# A minibinder at the tryptophan site of YjaB

A tryptophan, its broad indole ring projecting from a helix, marks the site considered here on YjaB, a putative N-acetyltransferase from Actinomycetes. Nearby strands and loops present a mixture of aromatic and acidic side chains. The binder is a miniprotein of 85 residues. Every structure and binding effect described here is computed, and none is measured.

Target sequence: MTSSPRHDADLAGRPETPRVRRATAADGEAVTAVFLASRAAALPYLPRLHSDEQTRAWIEAVVLPGSTVWVAELGDPAEVVGFAALDGTVLDHLYLRPDVRRRGIGTALLETVREASPGRLSLHVFQRNTGARAFYERHGFLAGEFDDGSRNEENEPDVTYHWTAG

Starting binder sequence: SGEELRRAFLRVYRRRGLPDAALEEFERLLDELTRAEFFSVPQARAYGAIHALVESLYDRGLITEADAREVHGTQKREFGPPMRQ

Co-folded model of the target and the binder:
């Protein structure tokens, strides 16, 4: 028995390497699950304003059709563990399942978004979401306007970040 | 109230001479959108149906990409929720 091709394939295509693809309408349930789990873990201090059913309807009817959306998959069979949604230059969403953070998946999604963008991006982050802020700052985003939260439905202070291709 | 979205669609409707059936369907969907409660399931469905109507007109060659962007952009500004991470 020669050296297993599985060993060579594992080294070249490690199971932990994310696969990024465009989302389809069939991804609605998986994208909704990532959205809800990620926000519950990262933003436990926010008021619960919307039911899971309302959130799913919004993702399926508004986000998926109205944005360019990618999912990140891990494993075999593939499981959706993250997604990003780009509308023009605005990165509305970038979320990961909590258990897969710090594995380069967010970076893979962000690089896909940057490649698809017109060379500039903006986004909004709650000021208390220090994990997201650190992530974007590491990736060359600069904090711009800080807001007291009066213009968002959660009434939670936020900050706008900007990135421009160099 | 949906006035901006109505005006944007009417501009495109007149500019391209769209069939009356397209305006009738848009008006019906806009009425559903404006009567629905904020962030309700019916609101999301009406929003999505208007988006799909505009995409169908583009796919059929009845409007340009720029026309579709005009309507979609207005719809998001008037009815899209603000997004924060």
């Amino acid at each position: 028995m020669t050296s297993s091709p599985r060993h060579d394939a594992d080294l070249a295509g490690r199971p932990e390497t994310p696969r990024v693809r465009r989302a389809t309408a069939a991804d609605g349930e998986a994208v909704t699950a990532v959205f809800l789990a990620s926000r519950a873990a990262a933003l436990p201090y926010l008021p619960r304003l919307h039911s899971d059913e309302q959130t799913r309807a919004w993702i399926e009817a508004v986000v998926l059709p109205g944005s360019t959306v990618w999912v990140a998959e891990l494993g075999d069979p593939a499981e959706v563990v993250g997604f990003a949604a780009l509308d023009g230059t605005v990165l509305d969403h970038l979320y990961l399942r909590p258990d897969v953070r710090r594995r380069g998946i967010g970076t893979a999604l962000l690089e896909t978004v940057r490649e698809a963008s017109p060379g500039r991006l903006s986004l909004h982050v709650f000021q208390r979401n220090t994990g997201a802020r650190a992530f974007y700052e590491r990736h060359g985003f600069l904090a711009g306007e800080f807001d007291d939260g009066s213009r968002n439905e959660e009434n939670e202070p936020d900050v706008t970040y900007h990135w421009t291709a160099g | 109230s949906g006035e901006e979205l109505r005006r944007a669609f009417l501009r495109v409707y007149r500019r391209r001479g769209l069939p009356d059936a397209a305006l009738e369907e848009f008006e019906r969907l806009l009425d559903e959108l404006t009567r629905a409660e904020f962030f309700s399931v019916p609101q999301a469905r009406a929003y999505g149906a208007i988006h799909a109507l505009v995409e169908s007109l583009y796919d059929r060659g009845l409007i340009t990409e720029a026309d579709a962007r005009e309507v979609h952009g207005t719809q998001k500004r008037e009815f899209g929720p603000p997004m924060r991470q």

The binder's third helix and the loop before it lie against the target helix bearing Trp58, its fourth helix faces target Asp87 and Asp92, and its C-terminal tail runs along the target's strands. Each trial alters the current lead, the best design so far, which is initially the starting binder.

## 1. Phe39Tyr/Met83Arg

Phe39Tyr/Met83Arg, compared with the starting binder, is predicted to reduce affinity for the target. In the loop before the third helix, tyrosine retains phenylalanine's contacts with target His50 and Trp58, but exchanges packing against Gln54 for a backbone hydrogen bond. In the tail, residue 83 leaves target His93 to form a salt bridge with Asp92. The new polar contacts may not repay the lost packing, though either change could be responsible. Neither is kept.

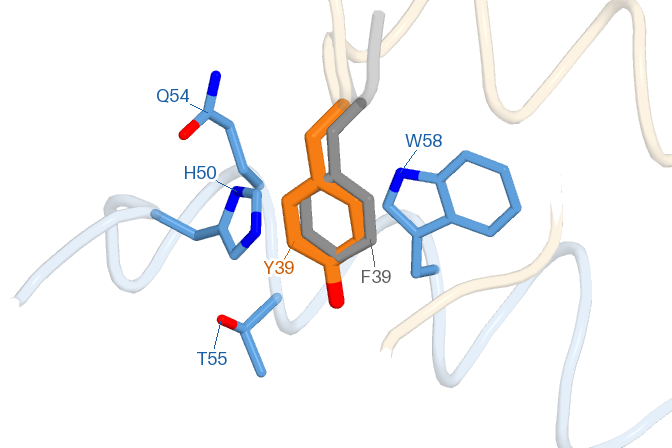
Phe39Tyr, with the old side chain in gray, the new in orange, and target His50, Gln54, Thr55 and Trp58 in blue. Throughout, dashed lines are the polar contacts of just the one model drawn; the text follows the consensus of the predictions, so the two can differ.

## 2. Ser40Asn/Arg84Val

Once Ser40Asn/Arg84Val is introduced, the design is expected to become a weaker binder. Loop residue 40 only grazes target Gln54 in either form. In the tail, valine stays against target His124, Phe126 and Asp158 and adds Val125, but gives up arginine's contact with Asn152 and its salt bridge to Asp158. Losing that charge pair is a plausible cost, although the two changes cannot be separated. The current lead stands.

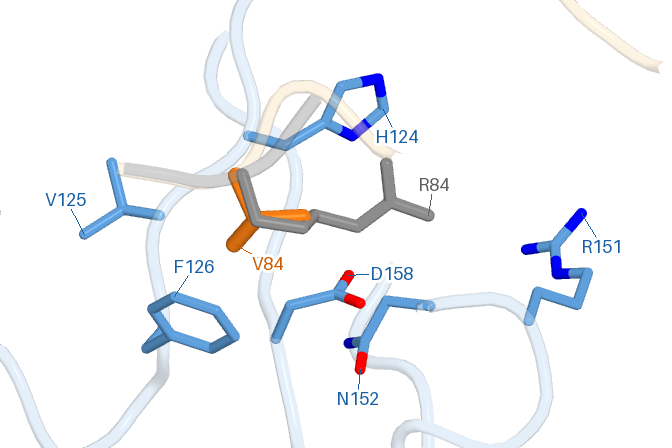
Arg84Val among target His124, Val125, Phe126, Asn152 and Asp158.

## 3. Arg84Tyr/Gln85Asn

For Arg84Tyr/Gln85Asn, the modelled result is impaired binding. Tyrosine preserves the packing of binder Arg84, but not its salt bridge. The binder's last residue, Gln85, originally hydrogen-bonds to target Tyr136 and the backbone of Leu91. Asparagine, one methylene shorter, loses both and bonds instead to Tyr95 and the backbone of His124, while main-chain pairing with His124 and Phe126 survives. Charge, reach or both may matter, and the pair is set aside.

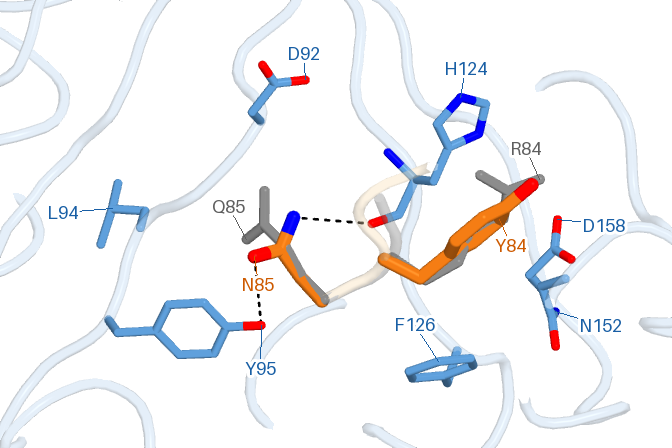
Arg84Tyr/Gln85Asn with target Tyr95, His124, Phe126, Asn152 and Asp158.

## 4. Tyr47Trp/Gln85Thr

Introduced into the current lead, Tyr47Trp/Gln85Thr produces a computed loss in binding. On the third helix, tryptophan keeps tyrosine's contact with target Val62 and extends to Gly66. Threonine forfeits glutamine's whole network, including the main-chain pairing, and makes only a backbone hydrogen bond to target Asn129. The tail is therefore the likelier source of the loss, but both changes are dropped.

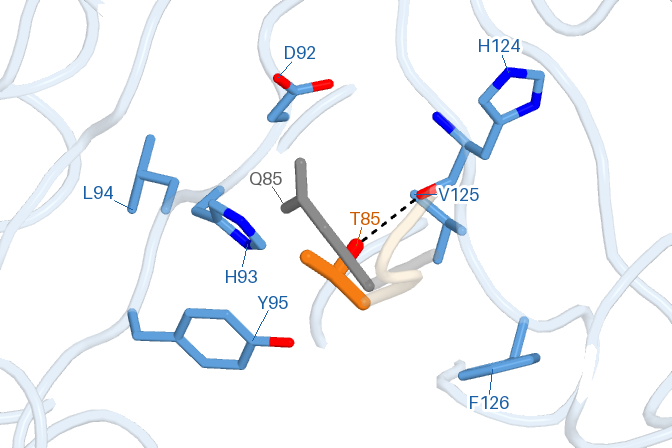
Gln85Thr beside target His93, Tyr95, His124, Val125 and Phe126.

## 5. Pro82Arg

Pro82Arg seems, by prediction, to enhance affinity. Proline at this tail position has no steady partner, and arginine merely brushes target Arg151 and Asn152, while binder His51 loses contact with target Gly66. These contacts do not explain the gain, although removing proline's ring may let the tail settle more easily. Arg82 enters the current lead.

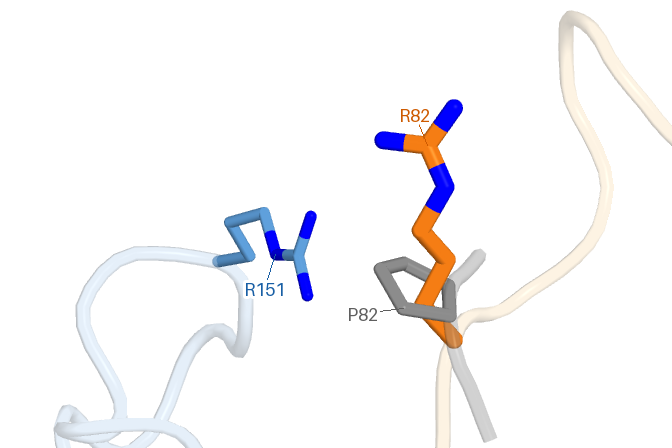
Pro82Arg near target Arg151.

## 6. His51Met/Gln85Phe

His51Met/Gln85Phe, compared with the current lead, is predicted to reduce affinity sharply. Residue 51, on the third helix, shifts from target Pro65 to Gly66. Phenylalanine at 85 rests against target Tyr95 and keeps the main-chain bond to Phe126, but loses those to Leu91, His124 and Tyr136. A ring cannot supply an amide's hydrogen bonds, which may account for much of the loss, though methionine could contribute. Neither change is retained.

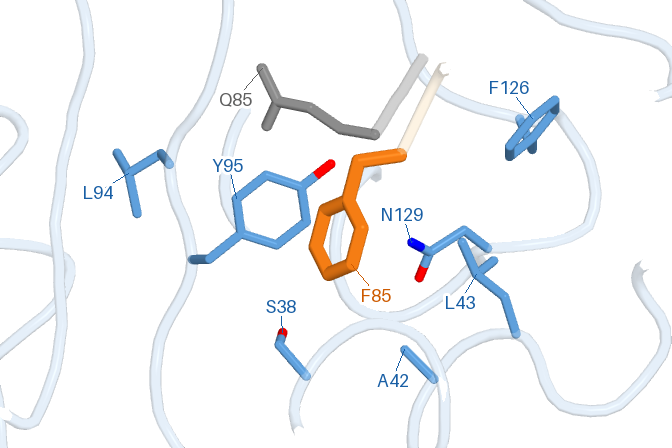
Gln85Phe among target Leu43, Leu94, Tyr95, Phe126 and Asn129.

## 7. Ser40Met

Once Ser40Met is introduced, the design is expected to become a far weaker binder. Serine lightly touches target Gln54 and Trp58, whereas the methionine variant cannot be placed reliably on the target, so its contacts are unknown. A long side chain may disturb the turn into the binder's third helix. Serine stays.

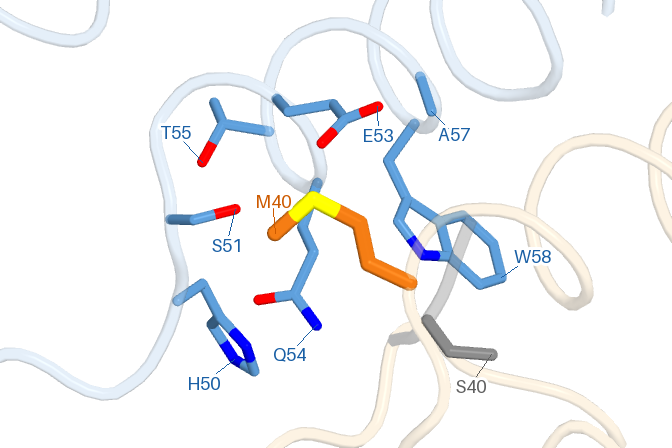
Ser40Met laid onto the earlier design's pose, with target His50, Glu53, Gln54, Ala57 and Trp58.

## 8. Arg77Glu/Met83Ile

The modelled result for Arg77Glu/Met83Ile is improved binding. Residue 77, on the fourth helix, makes no lasting target contact with either charge. In the current lead, Met83 lies against target Phe35 and His93, and isoleucine keeps both while adding Trp58. A compact, branched hydrocarbon plausibly suits these aromatic neighbours, but contacts also shift elsewhere, and the charge reversal may act indirectly. Both changes are carried forward.

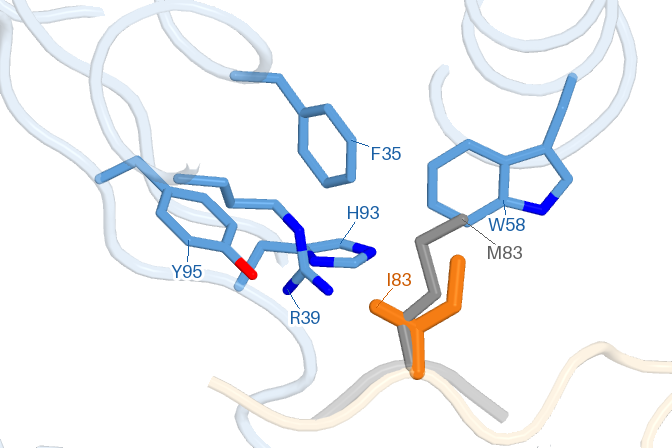
Met83Ile among target Phe35, Arg39, Trp58, His93 and Tyr95.

## 9. Lys76Tyr

Introduced into the current lead, Lys76Tyr produces a large predicted loss in binding. From the fourth helix, lysine forms salt bridges with target Asp87 and Asp92. Tyrosine hydrogen-bonds to Asp92 and lies against Val62, Gly66 and Asp87, but carries no charge. Broader packing apparently cannot replace a cation between two carboxylates, and lysine is retained.

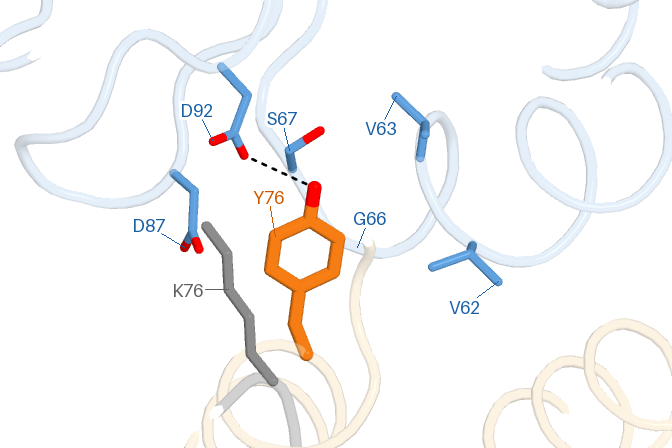
Lys76Tyr with target Val62, Gly66, Asp87 and Asp92.

## 10. Arg82Glu

In the calculation, Arg82Glu seems to diminish affinity. Arginine's faint contacts with target Arg151 and Asn152 disappear, and glutamate finds no steady partner. So small a difference at the interface offers little explanation for the loss. The current lead keeps Arg82.

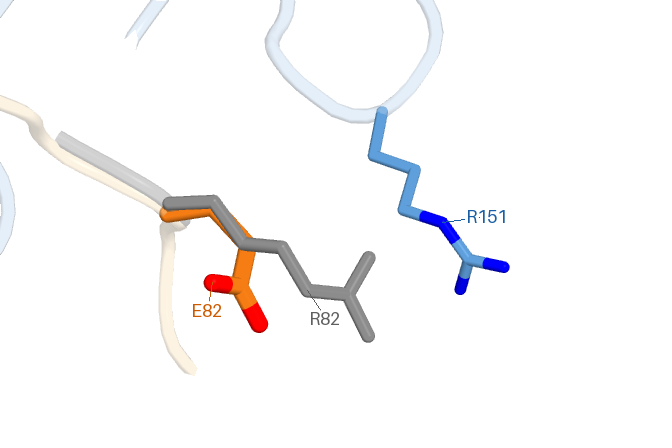
Arg82Glu near target Arg151.

## 11. Ser40Thr

Ser40Thr, compared with the current lead, is predicted to reduce affinity greatly. Both side chains only skim target Gln54, but the adjacent binder residue, Phe39, loses its packing against target His50 and Gln54 while gaining a backbone hydrogen bond to the latter. The added methyl group may reshape the loop. Together with the asparagine and methionine variants, this suggests little tolerance for anything larger than serine, which remains in place.

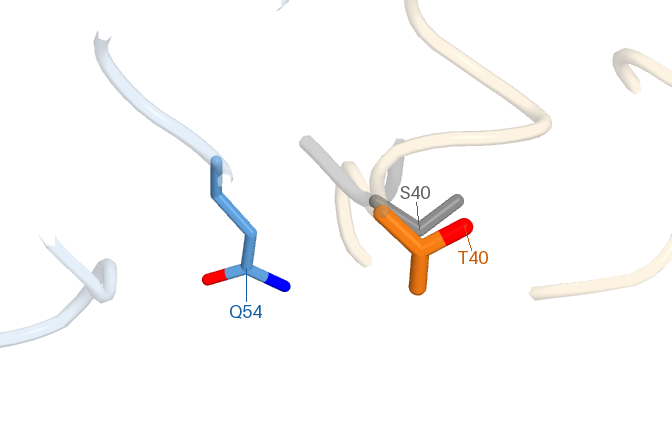
Ser40Thr beside target Gln54.

## 12. Val41Arg

With Val41Arg in place, the design is expected to become a much weaker binder. Valine, at the start of the third helix, sits against target Glu53 and Ala57. Arginine keeps the Ala57 contact and forms a salt bridge with Glu53. The cost of ordering and partly desolvating a long, charged side chain may outweigh that ion pair. The change is discarded.

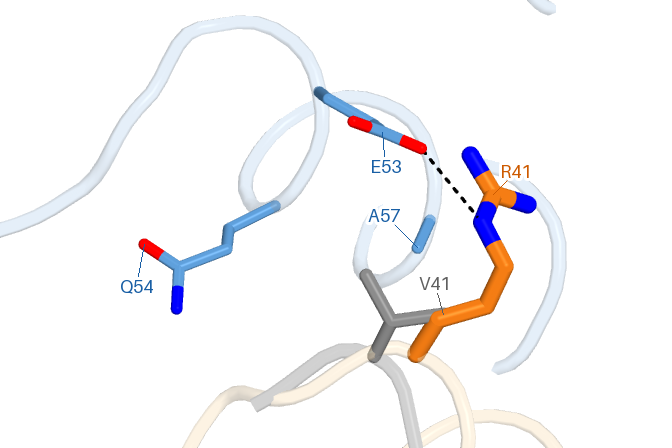
Val41Arg with target Glu53, Gln54 and Ala57.

## 13. Ala44Leu

For Ala44Leu, the model indicates improved binding. In the current lead, this third-helix alanine contacts only target Ala57, whereas leucine spans Ala57 and Trp58, probably burying more nonpolar surface. The tail also adjusts: binder Arg84 gains a backbone hydrogen bond to target Tyr95, binder Gln85 bonds to the backbone of target Asp92, and binder Ile83 releases target His93. Leu44 joins the current lead.

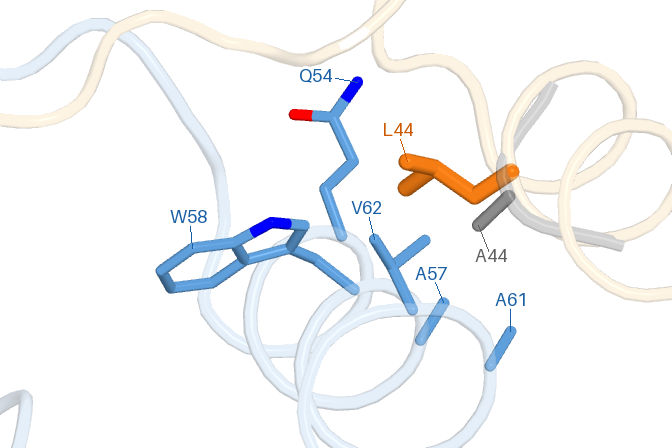
Ala44Leu beside target Gln54, Ala57, Trp58, Ala61 and Val62.

## 14. Arg82Glu in the presence of Leu44

Introduced into the lead that now carries Leu44, Arg82Glu produces essentially no net change in computed binding. Both side chains make glancing contact with target Arg151, Asn152 and Glu153, and binder Ile83 regains target His93. The contrast with trial 10 suggests that any charge preference here depends on the rest of the binder. The current lead is unchanged.

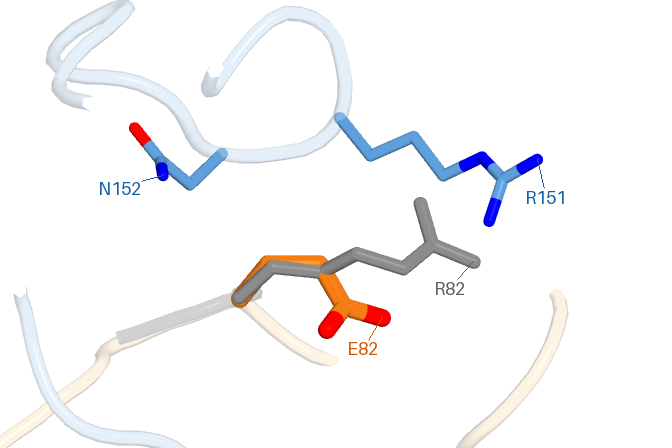
Arg82Glu near target Arg151 and Asn152.

## 15. Ile83Trp

Ile83Trp seems to diminish predicted affinity. Tryptophan retains isoleucine's contacts with target Phe35 and Trp58 and adds Arg39, His50 and His93. However, binder Arg84 and Gln85 lose their hydrogen bonds to target Tyr95 and Asp92, respectively. The bulky ring may win its contacts by displacing the end of the tail. Isoleucine is kept.

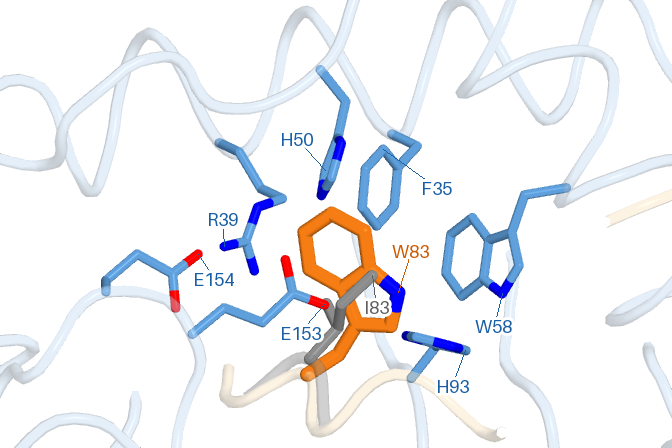
Ile83Trp among target Phe35, Arg39, His50, Trp58 and His93.

## What YjaB asks of a binder

The best design overall carries Ala44Leu/Arg77Glu/Pro82Arg/Met83Ile. It is predicted to bind far better than the starting binder, and its interface is modelled with confidence.

Final binder sequence: SGEELRRAFLRVYRRRGLPDAALEEFERLLDELTRAEFFSVPQLRAYGAIHALVESLYDRGLITEADAREVHGTQKEEFGPRIRQ

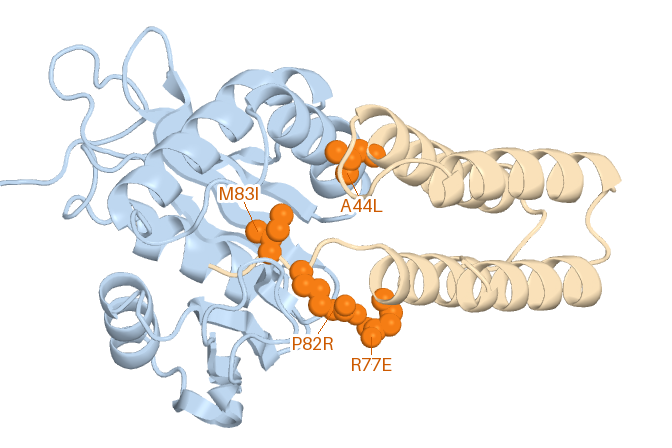
The final complex, with the target in pale blue, the binder in pale orange, and side chains that differ from the start as orange spheres.

The predictions favor well-fitted nonpolar side chains around target Trp58, supplied by binder Phe39, Leu44, Pro81 and Ile83, with Val41 and Tyr47 extending the contact along the target helix. Leucine at 44 is favored on its own, whereas isoleucine at 83 is supported only together with Glu77.

They also favor keeping the polar anchors. Binder Lys76 pairs with target Asp87 and Asp92, binder Arg84 pairs with target Asp158, and binder Gln85 ties the tail to the target's strands through both its amide and its main chain. The evidence for the last two comes from paired changes. At binder position 82, arginine is preferred to proline, but a positive charge is not consistently needed.

The changes the predictions disfavor are enlarging Ser40, placing arginine at 41, trading the cation at 76 for tyrosine, and putting tryptophan at 83. At this site, a new contact or salt bridge is expected to help only if it repays whatever it displaces.